# Tuning a minibinder against a Synechococcus oxidase-family protein

The target is a pyridoxamine 5'-phosphate oxidase family protein from an unclassified Synechococcus, possibly a single domain of it.

Target sequence: MSAQEKLKALLEGQPVASLAVLDHGSPAVSLVPFVVQWDPLRFAIVISDLSSHTQALRADPRASLLIHEPPTPGDPRSNHALPRVMVSGKAQFLSRKEAQAQGFEALYRAKYEIAEMILGLADFHFCQITPTGGSFIQGFGQAFRLSGPNLDQLEHLGRS

The starting design is a 73-residue minibinder: NPPYGFAAQLSDDPAERRRQLRKARKILENNGIDVEAVLAEADGEAGAERKLARAFDEYLFDAFDIEFPEDFR

A model of the two together, with the target as the first chain:
């Protein structure tokens, strides 16, 4: 598989991301379910009014996502070599109609059993994250800077 | 004040309320929560519904990093 194909498989195949936000100027990290759309690449998460990361993103839309392969059970030393992508981006909250028009609601319902319940609750909201850049680490010696509208323009970081 | 969470947003319509509670139970069971234990010692049908709705809100706490739990007291 090409590096681009592996990047796409990672972004589409993983169930959760680590979300980094700025909470009153300080970094804060949480775990979120997410979905992706392409052309251009966009992420969507569904988050509660009662969560601090929601309030943080309303005050400062800068966000980062880390998406990685799971570690191999029983071999903790393999954890530091996990293929992973780091994405920098900007958050934008969507109305329910906007999320439906973008196809995010259908994707979220297809990926997560809980969607039917939380999408019926008034305090849960779609939040789109639009990438501004990123990096992809496949393992030792294979690291890329990501650019372009689908983050699919890979620049090798001098470890070929 | 907008309603927050599952318990506060249960329908006044009995049929829709039952549908919501059945779905909540299914989600809890599919995620390894012992609903029989949650409903133990419930005081009647209304008590069972309150316990189930509270258990689902507690599940949402964990799943979505909800940080204002006093709203579920």
């Amino acid at each position: 598989m090409s590096a681009q194909e592996k990047l796409k498989a990672l972004l589409e195949g993983q169930p959760v991301a680590s979300l980094a936000v700025l909470d009153h100027g300080s970094p804060a990290v949480s775990l979120v379910p997410f979905v992706v759309q392409w052309d251009p690449l966009r992420f969507a998460i569904v988050i509660s009014d009662l969560s601090s990361h929601t309030q943080a993103l309303r005050a400062d839309p800068r966000a980062s996502l880390l998406i990685h392969e799971p570690p191999t059970p029983g071999d903790p030393r393999s954890n530091h070599a996990l293929p992973r992508v780091m994405v920098s981006g900007k958050a934008q909250f969507l109305s329910r109609k906007e999320a439906q028009a973008q196809g995010f609601e259908a994707l979220y319902r297809a990926k997560y059993e809980i969607a039917e319940m939380i999408l019926g609750l008034a305090d849960f909201h779609f939040c789109q994250i639009t990438p501004t850049g990123g990096s992809f680490i496949q393992g030792f010696g294979q690291a890329f800077r990501l650019s372009g509208p689908n983050l699919d323009q890979l620049e090798h970081l001098g470890r070929s | 004040n907008p309603p927050y969470g599952f318990a506060a947003q249960l329908s006044d319509d009995p049929a829709e309320r039952r549908r919501q509670l059945r779905k909540a139970r299914k989600i809890l069971e599919n995620n390894g929560i012992d609903v029989e234990a949650v409903l133990a010692e419930a005081d009647g049908e209304a008590g069972a519904e309150r316990k189930l709705a509270r258990a689902f809100d507690e599940y949402l706490f964990d799943a979505f990093d909800i940080e204002f739990p006093e709203d579920f007291r």

The target site includes a loop carrying D49, L50 and S51, a helical stretch with E113, I114, E116, M117 and I118, and a loop from L121 to D123 that leads into the strand residue F124.

Every structure and every change in binding here comes from computation, and none from experiment. Each round tests a substitution in the parent sequence, the best design up to that point, and is judged against it.

## Round 1: E67V

Q: Binder loop residue E67 makes a backbone-to-backbone hydrogen bond with target L50 and also hydrogen-bonds to target S52. What does valine do here?

A: It gives a predicted loss, and the parent stays. V67 only grazes L50, and both hydrogen bonds are gone, which probably leaves this loop less well anchored.

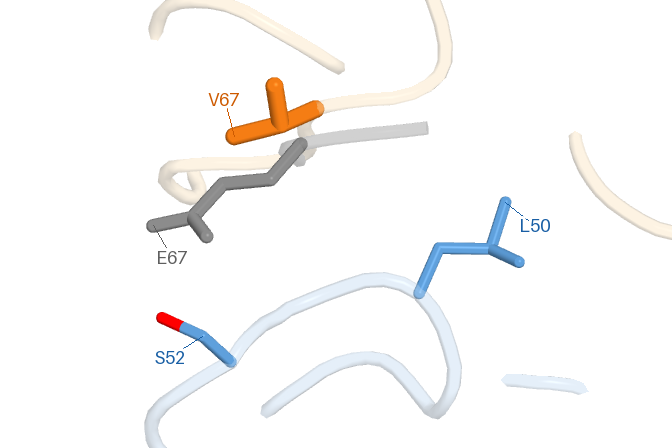
E67V beside target L50 and S52, with the old side chain in gray, the new one in orange and target residues in blue. Each close-up shows one of several predicted models, with close polar atoms joined by dashes; the text goes by what most predictions agree on, which may be fewer bonds.

## Round 2: E67I

Q: How does the larger isoleucine fare in place of E67, with its bonds to target L50 and S52?

A: Predicted binding is weaker, so E67 remains. I67 keeps the backbone bond to L50 but not the bond to S52. Both branched, nonpolar replacements lose that polar contact, which may be their shared cost.

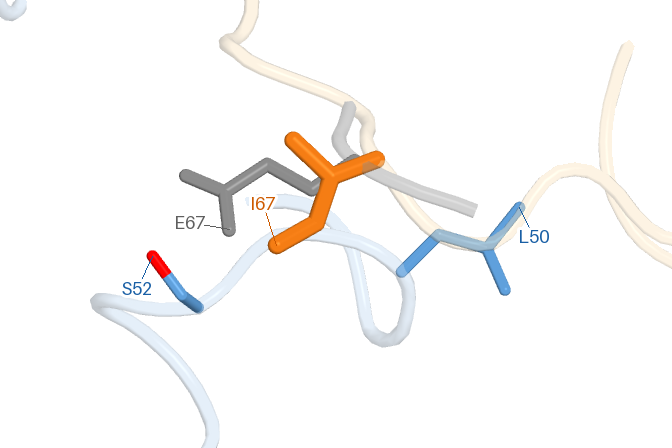
E67I with target L50 and S52.

## Round 3: F56L

Q: F56, in the binder's third helix, rests against target M117. What follows when its ring becomes leucine?

A: Predicted binding is about the same, and the parent is kept. L56 still meets M117, although binder K23 loses touch with M117 and binder L60 with target F124. The position seems not to need an aromatic ring.

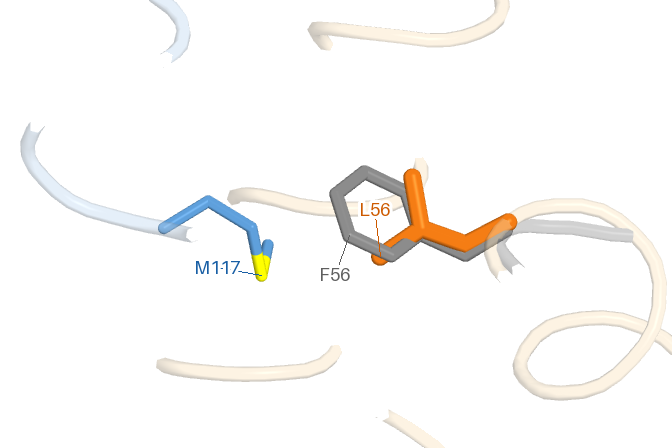
F56L with target M117.

## Round 4: D65L

Q: Binder loop residue D65 hydrogen-bonds through its backbone to target S51. What if its side chain is leucine?

A: The variant is predicted to bind more weakly and is dropped. L65 keeps the bond and reaches target S30, while binder F64 and I66 gain contact with target P33 and F124, respectively. These added contacts do not explain the loss; perhaps aspartate better supports the turn out of the helix.

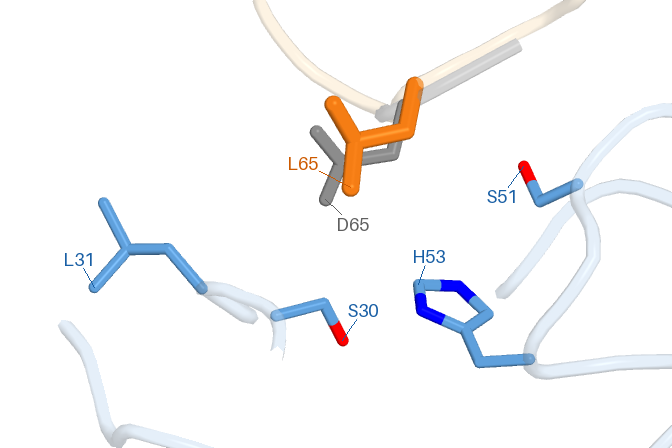
D65L with target S30, L31, S51 and H53.

## Round 5: I27V

Q: I27, in the binder's first helix, lies against target E113, I114 and M117. Does shortening it to valine matter?

A: Predicted binding hardly moves, and I27 stays. V27 merely brushes the same residues, so close packing here appears to contribute little.

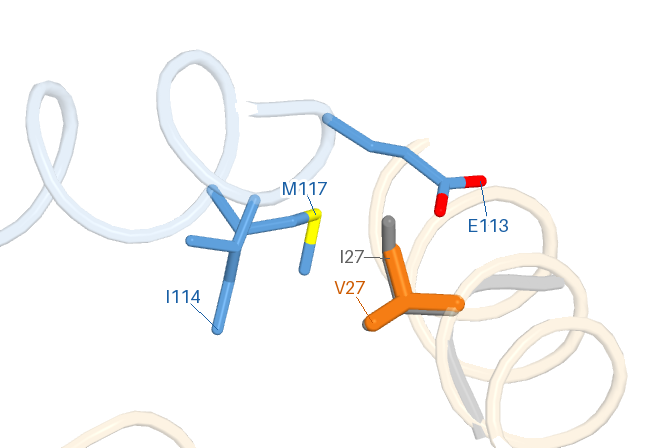
I27V with target E113, I114 and M117.

## Round 6: L60N

Q: L60, in the binder's third helix, contacts target F124. How does asparagine, similar in size but polar, compare?

A: The result is a large predicted loss, and the substitution is discarded. The binder can no longer be placed on the target with confidence, so there are no reliable contacts to read. A plausible cause is that an amide finds no hydrogen-bond partners on this greasy patch.

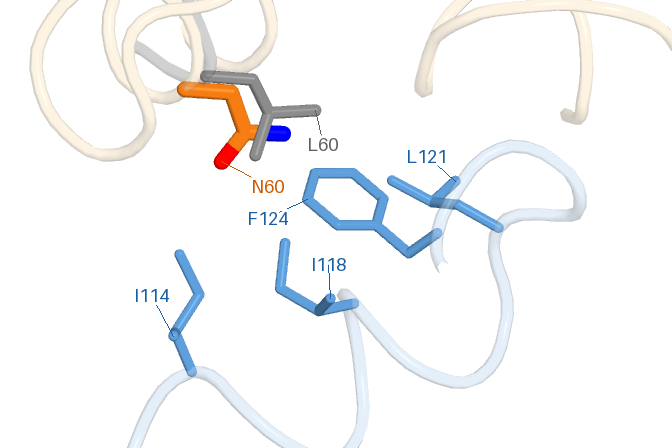
L60N with target I114, I118, L121 and F124.

## Round 7: R19H

Q: R19, in the binder's first helix, forms a salt bridge with target E116. What happens with histidine?

A: Predicted binding is essentially unchanged, and the parent stands. The shorter, mostly neutral H19 scarcely reaches E116. The bridge may be worth little because water competes for such charges, or because binder K23 also pairs with E116 in the parent.

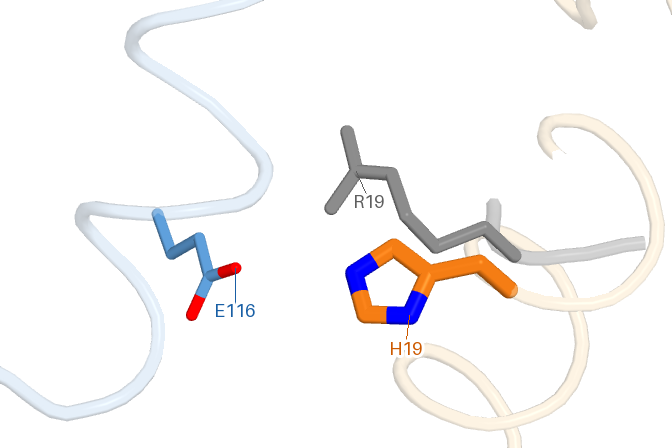
R19H with target E116.

## Round 8: F64Y

Q: F64, in the binder's third helix, nestles against target I114, I118 and F124, and its backbone bonds to target S51. What does adding a hydroxyl do?

A: Tyrosine is predicted to diminish binding, so F64 stays. Y64 keeps the S51 bond and its contacts with I118 and F124. It also touches target P33 and hydrogen-bonds to target Y108, but leaves I114. The new bond probably fails to repay the cost of burying a hydroxyl and shifting the ring.

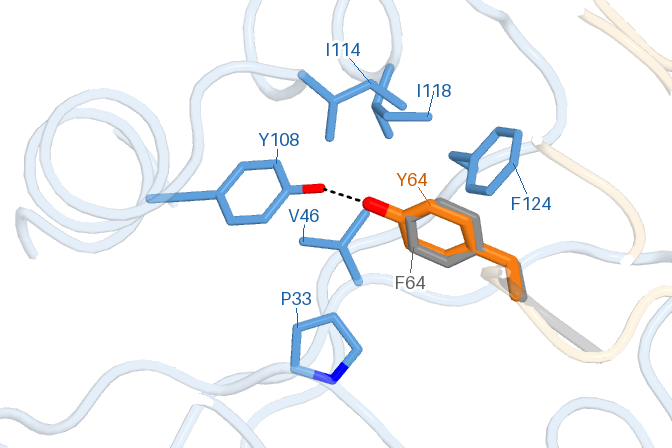
F64Y with target P33, V46, Y108, I114, I118 and F124.

## Round 9: F68R

Q: F68, in the binder's C-terminal loop, leans on target L50. How does arginine do in its place?

A: It brings a predicted gain, and F68R joins the parent sequence. R68 makes no lasting contact with the target, and binder N30 stops packing against target E113, so the contacts do not account for the gain. Possibly a charged, water-friendly side chain suits this acidic tail better than a ring.

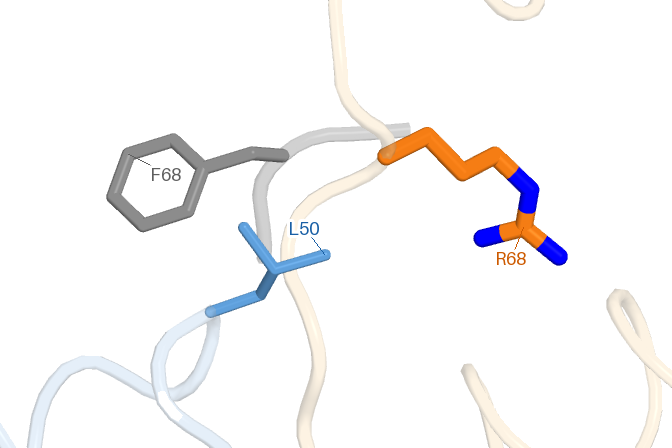
F68R with target L50.

## Round 10: F56M

Q: In the parent carrying R68, binder F56 still touches target M117. What does the flexible methionine do here?

A: It makes no appreciable predicted difference and is not adopted. M56 meets M117, and binder N30 regains its packing against target E113. Together with leucine, this suggests that several sizeable hydrophobic side chains serve equally well.

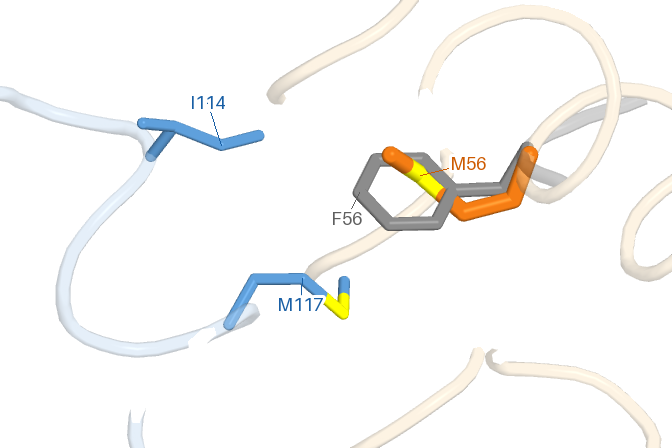
F56M with target I114 and M117.

## Round 11: N30R

Q: N30, in the binder's first helix, hydrogen-bonds to target E113. What comes of offering that glutamate an arginine?

A: Predicted binding stays level, and N30 is retained. R30 lies along E113 and forms a salt bridge with it. The attraction may be offset by the cost of immobilizing a long side chain and stripping water from the charges.

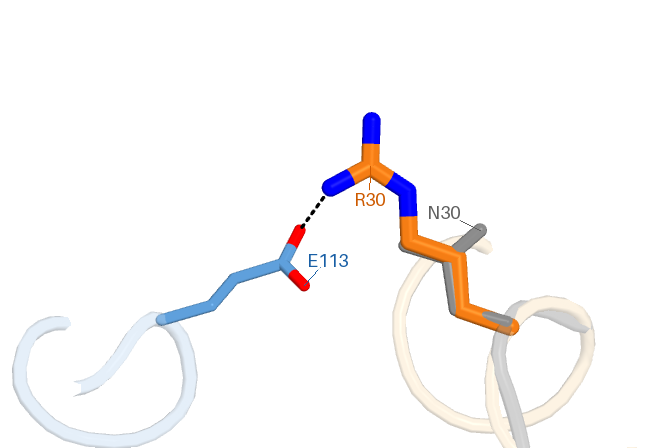
N30R with target E113.

## Round 12: K23I

Q: K23, in the binder's first helix, forms a salt bridge with target E116 and contacts target M117. What does isoleucine do here?

A: The variant is predicted to bind more tightly, and the parent now carries I23 and R68. The bridge is gone, but I23 sits against both E116 and M117, while binder I27 loses contact with M117. A compact nonpolar group probably covers the methionine and the glutamate's carbon stem at less cost than a flexible, charged lysine.

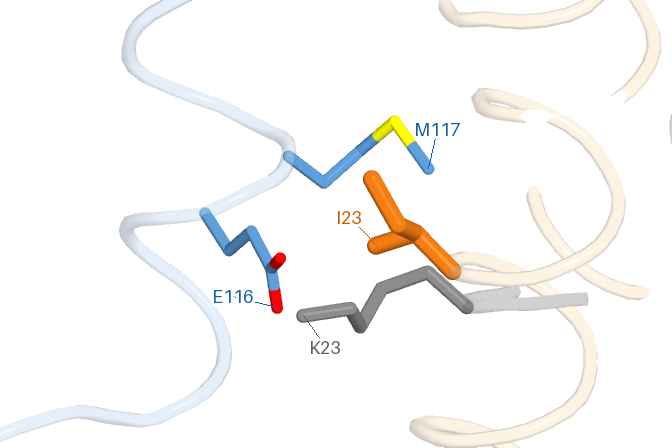
K23I with target E116 and M117.

## Round 13: L60M

Q: Binder L60 sits against target F124. How does methionine, longer and still nonpolar, compare?

A: Predicted binding is weaker, so L60 stays. M60 touches target I118 and L121 as well as F124, yet the wider reach does not help. With asparagine faring much worse, the spot seems to want both hydrophobicity and leucine's branched shape.

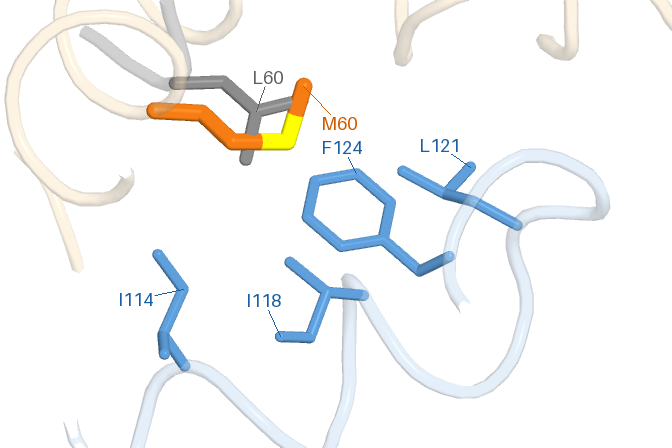
L60M with target I114, I118, L121 and F124.

## Round 14: F6I

Q: F6, in the binder's N-terminal loop, contacts target M117. What if it becomes isoleucine?

A: This is predicted to diminish binding, and F6 is kept. I6 still meets M117, but binder G5 and Q9 lose their hydrogen bonds to target D123, and binder Y4 leaves target D49. Binder F64 and I66 pick up target P33 and F124, respectively, apparently without compensating. The ring likely holds the loop in position for its neighbours.

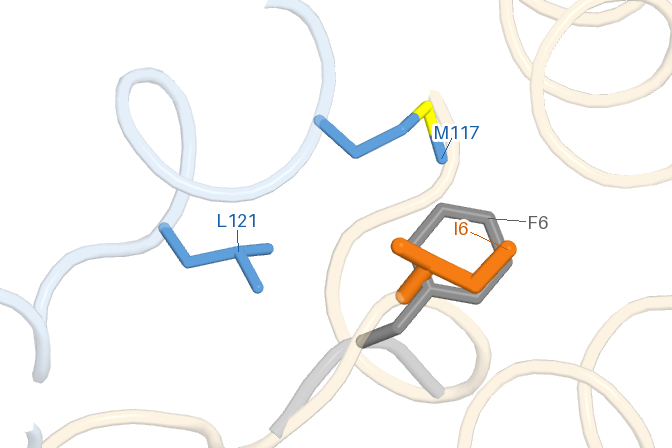
F6I with target M117 and L121.

## Round 15: Y4I

Q: Y4, in the same binder loop, lies against target D49, L50 and D123. What does isoleucine do in this setting?

A: It produces a predicted loss and is set aside. I4 keeps L50 and D123 but misses D49. A short, wholly nonpolar side chain may be a poor neighbour for these aspartates.

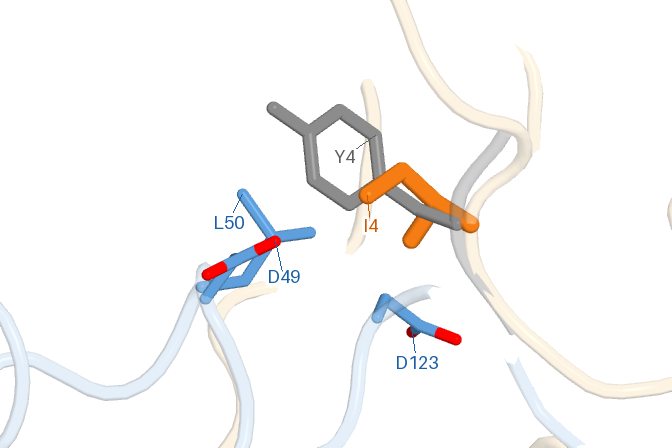
Y4I with target D49, L50 and D123.

## Round 16: Y4K

Q: And what if lysine replaces binder Y4 beside target D49, L50 and D123?

A: Predicted binding is comparable, and Y4 remains. K4 contacts L50 and D123, binder Q9 gains contact with target A122, and binder P69 leaves L50. Lysine misses D49 just as isoleucine does, so that contact alone cannot explain isoleucine's loss. A long side chain with a polar tip may suit these acidic surroundings, although no salt bridge appears.

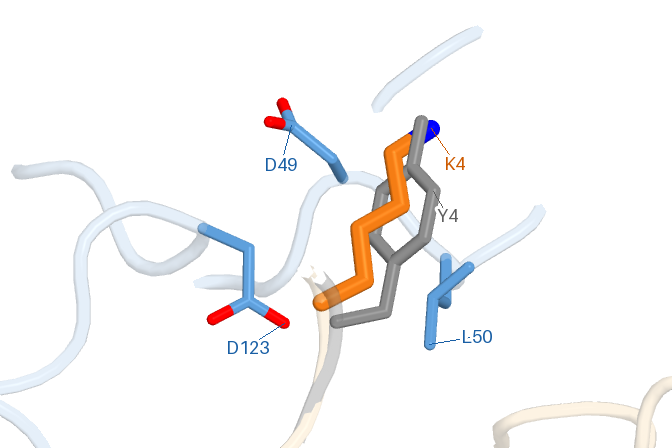
Y4K with target D49, L50 and D123.

## Round 17: I66A

Q: Binder loop residue I66 contacts target S48 and L50. What happens when it is trimmed to alanine?

A: The substitution is predicted to boost binding and is carried forward. A66 touches only L50. Binder F61 now reaches L50 too, while binder Y59 loses target I114. Removing bulk may let the third helix and its following loop settle more comfortably around L50.

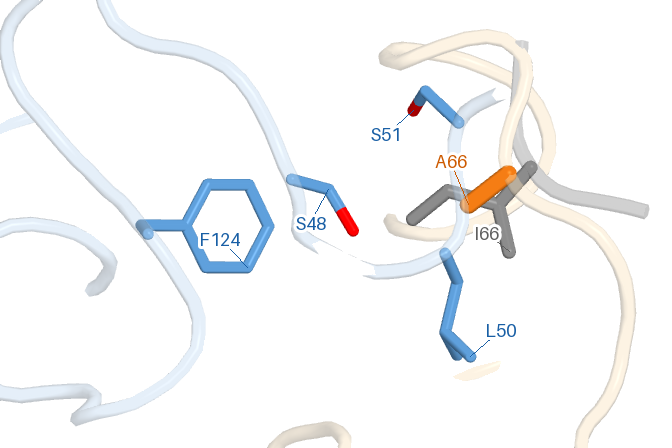
I66A with target S48, L50, S51 and F124.

## The resulting design

The best design overall combines F68R, K23I and I66A. It shows a large predicted gain over the start, and its interface is modelled with confidence.

Final sequence: NPPYGFAAQLSDDPAERRRQLRIARKILENNGIDVEAVLAEADGEAGAERKLARAFDEYLFDAFDAERPEDFR

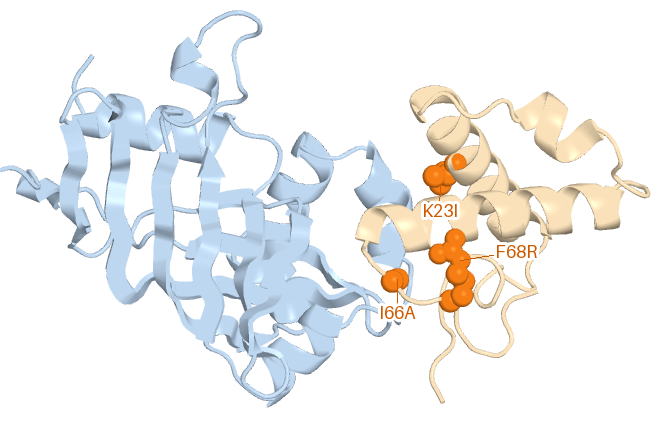
The whole final complex, with the target in pale blue, the binder in pale orange and the side chains that differ from the start as orange spheres.

## What this target wants from a binder

The predictions favor a closely fitted hydrophobic centre, with binder L60 against target F124 and binder F64 against target I114, I118 and F124. Around target M117, they favor nonpolar isoleucine at binder position 23, phenylalanine at 6, and phenylalanine, leucine or methionine at 56.

Hydrogen bonds frame this centre. Binder G5 and Q9 hold target D123, the backbone of binder F64 holds target S51, and that of binder E67 holds target L50. Glutamate is preferred at 67, although its bond to target S52 is absent from the final model. Near target L50, the predictions favor a small residue at binder position 66, arginine over phenylalanine at 68, and tyrosine or lysine at 4.

Salt bridges to target E113 and E116 appear optional, though binder K26 pairs with E116 in the final model. The predictions argue most strongly against polar asparagine at binder position 60. They also disfavor methionine there, a hydroxyl on the ring at 64, and branched nonpolar replacements at loop positions 4, 6, 65 and 67. On this surface, fit seems to matter more than adding contacts.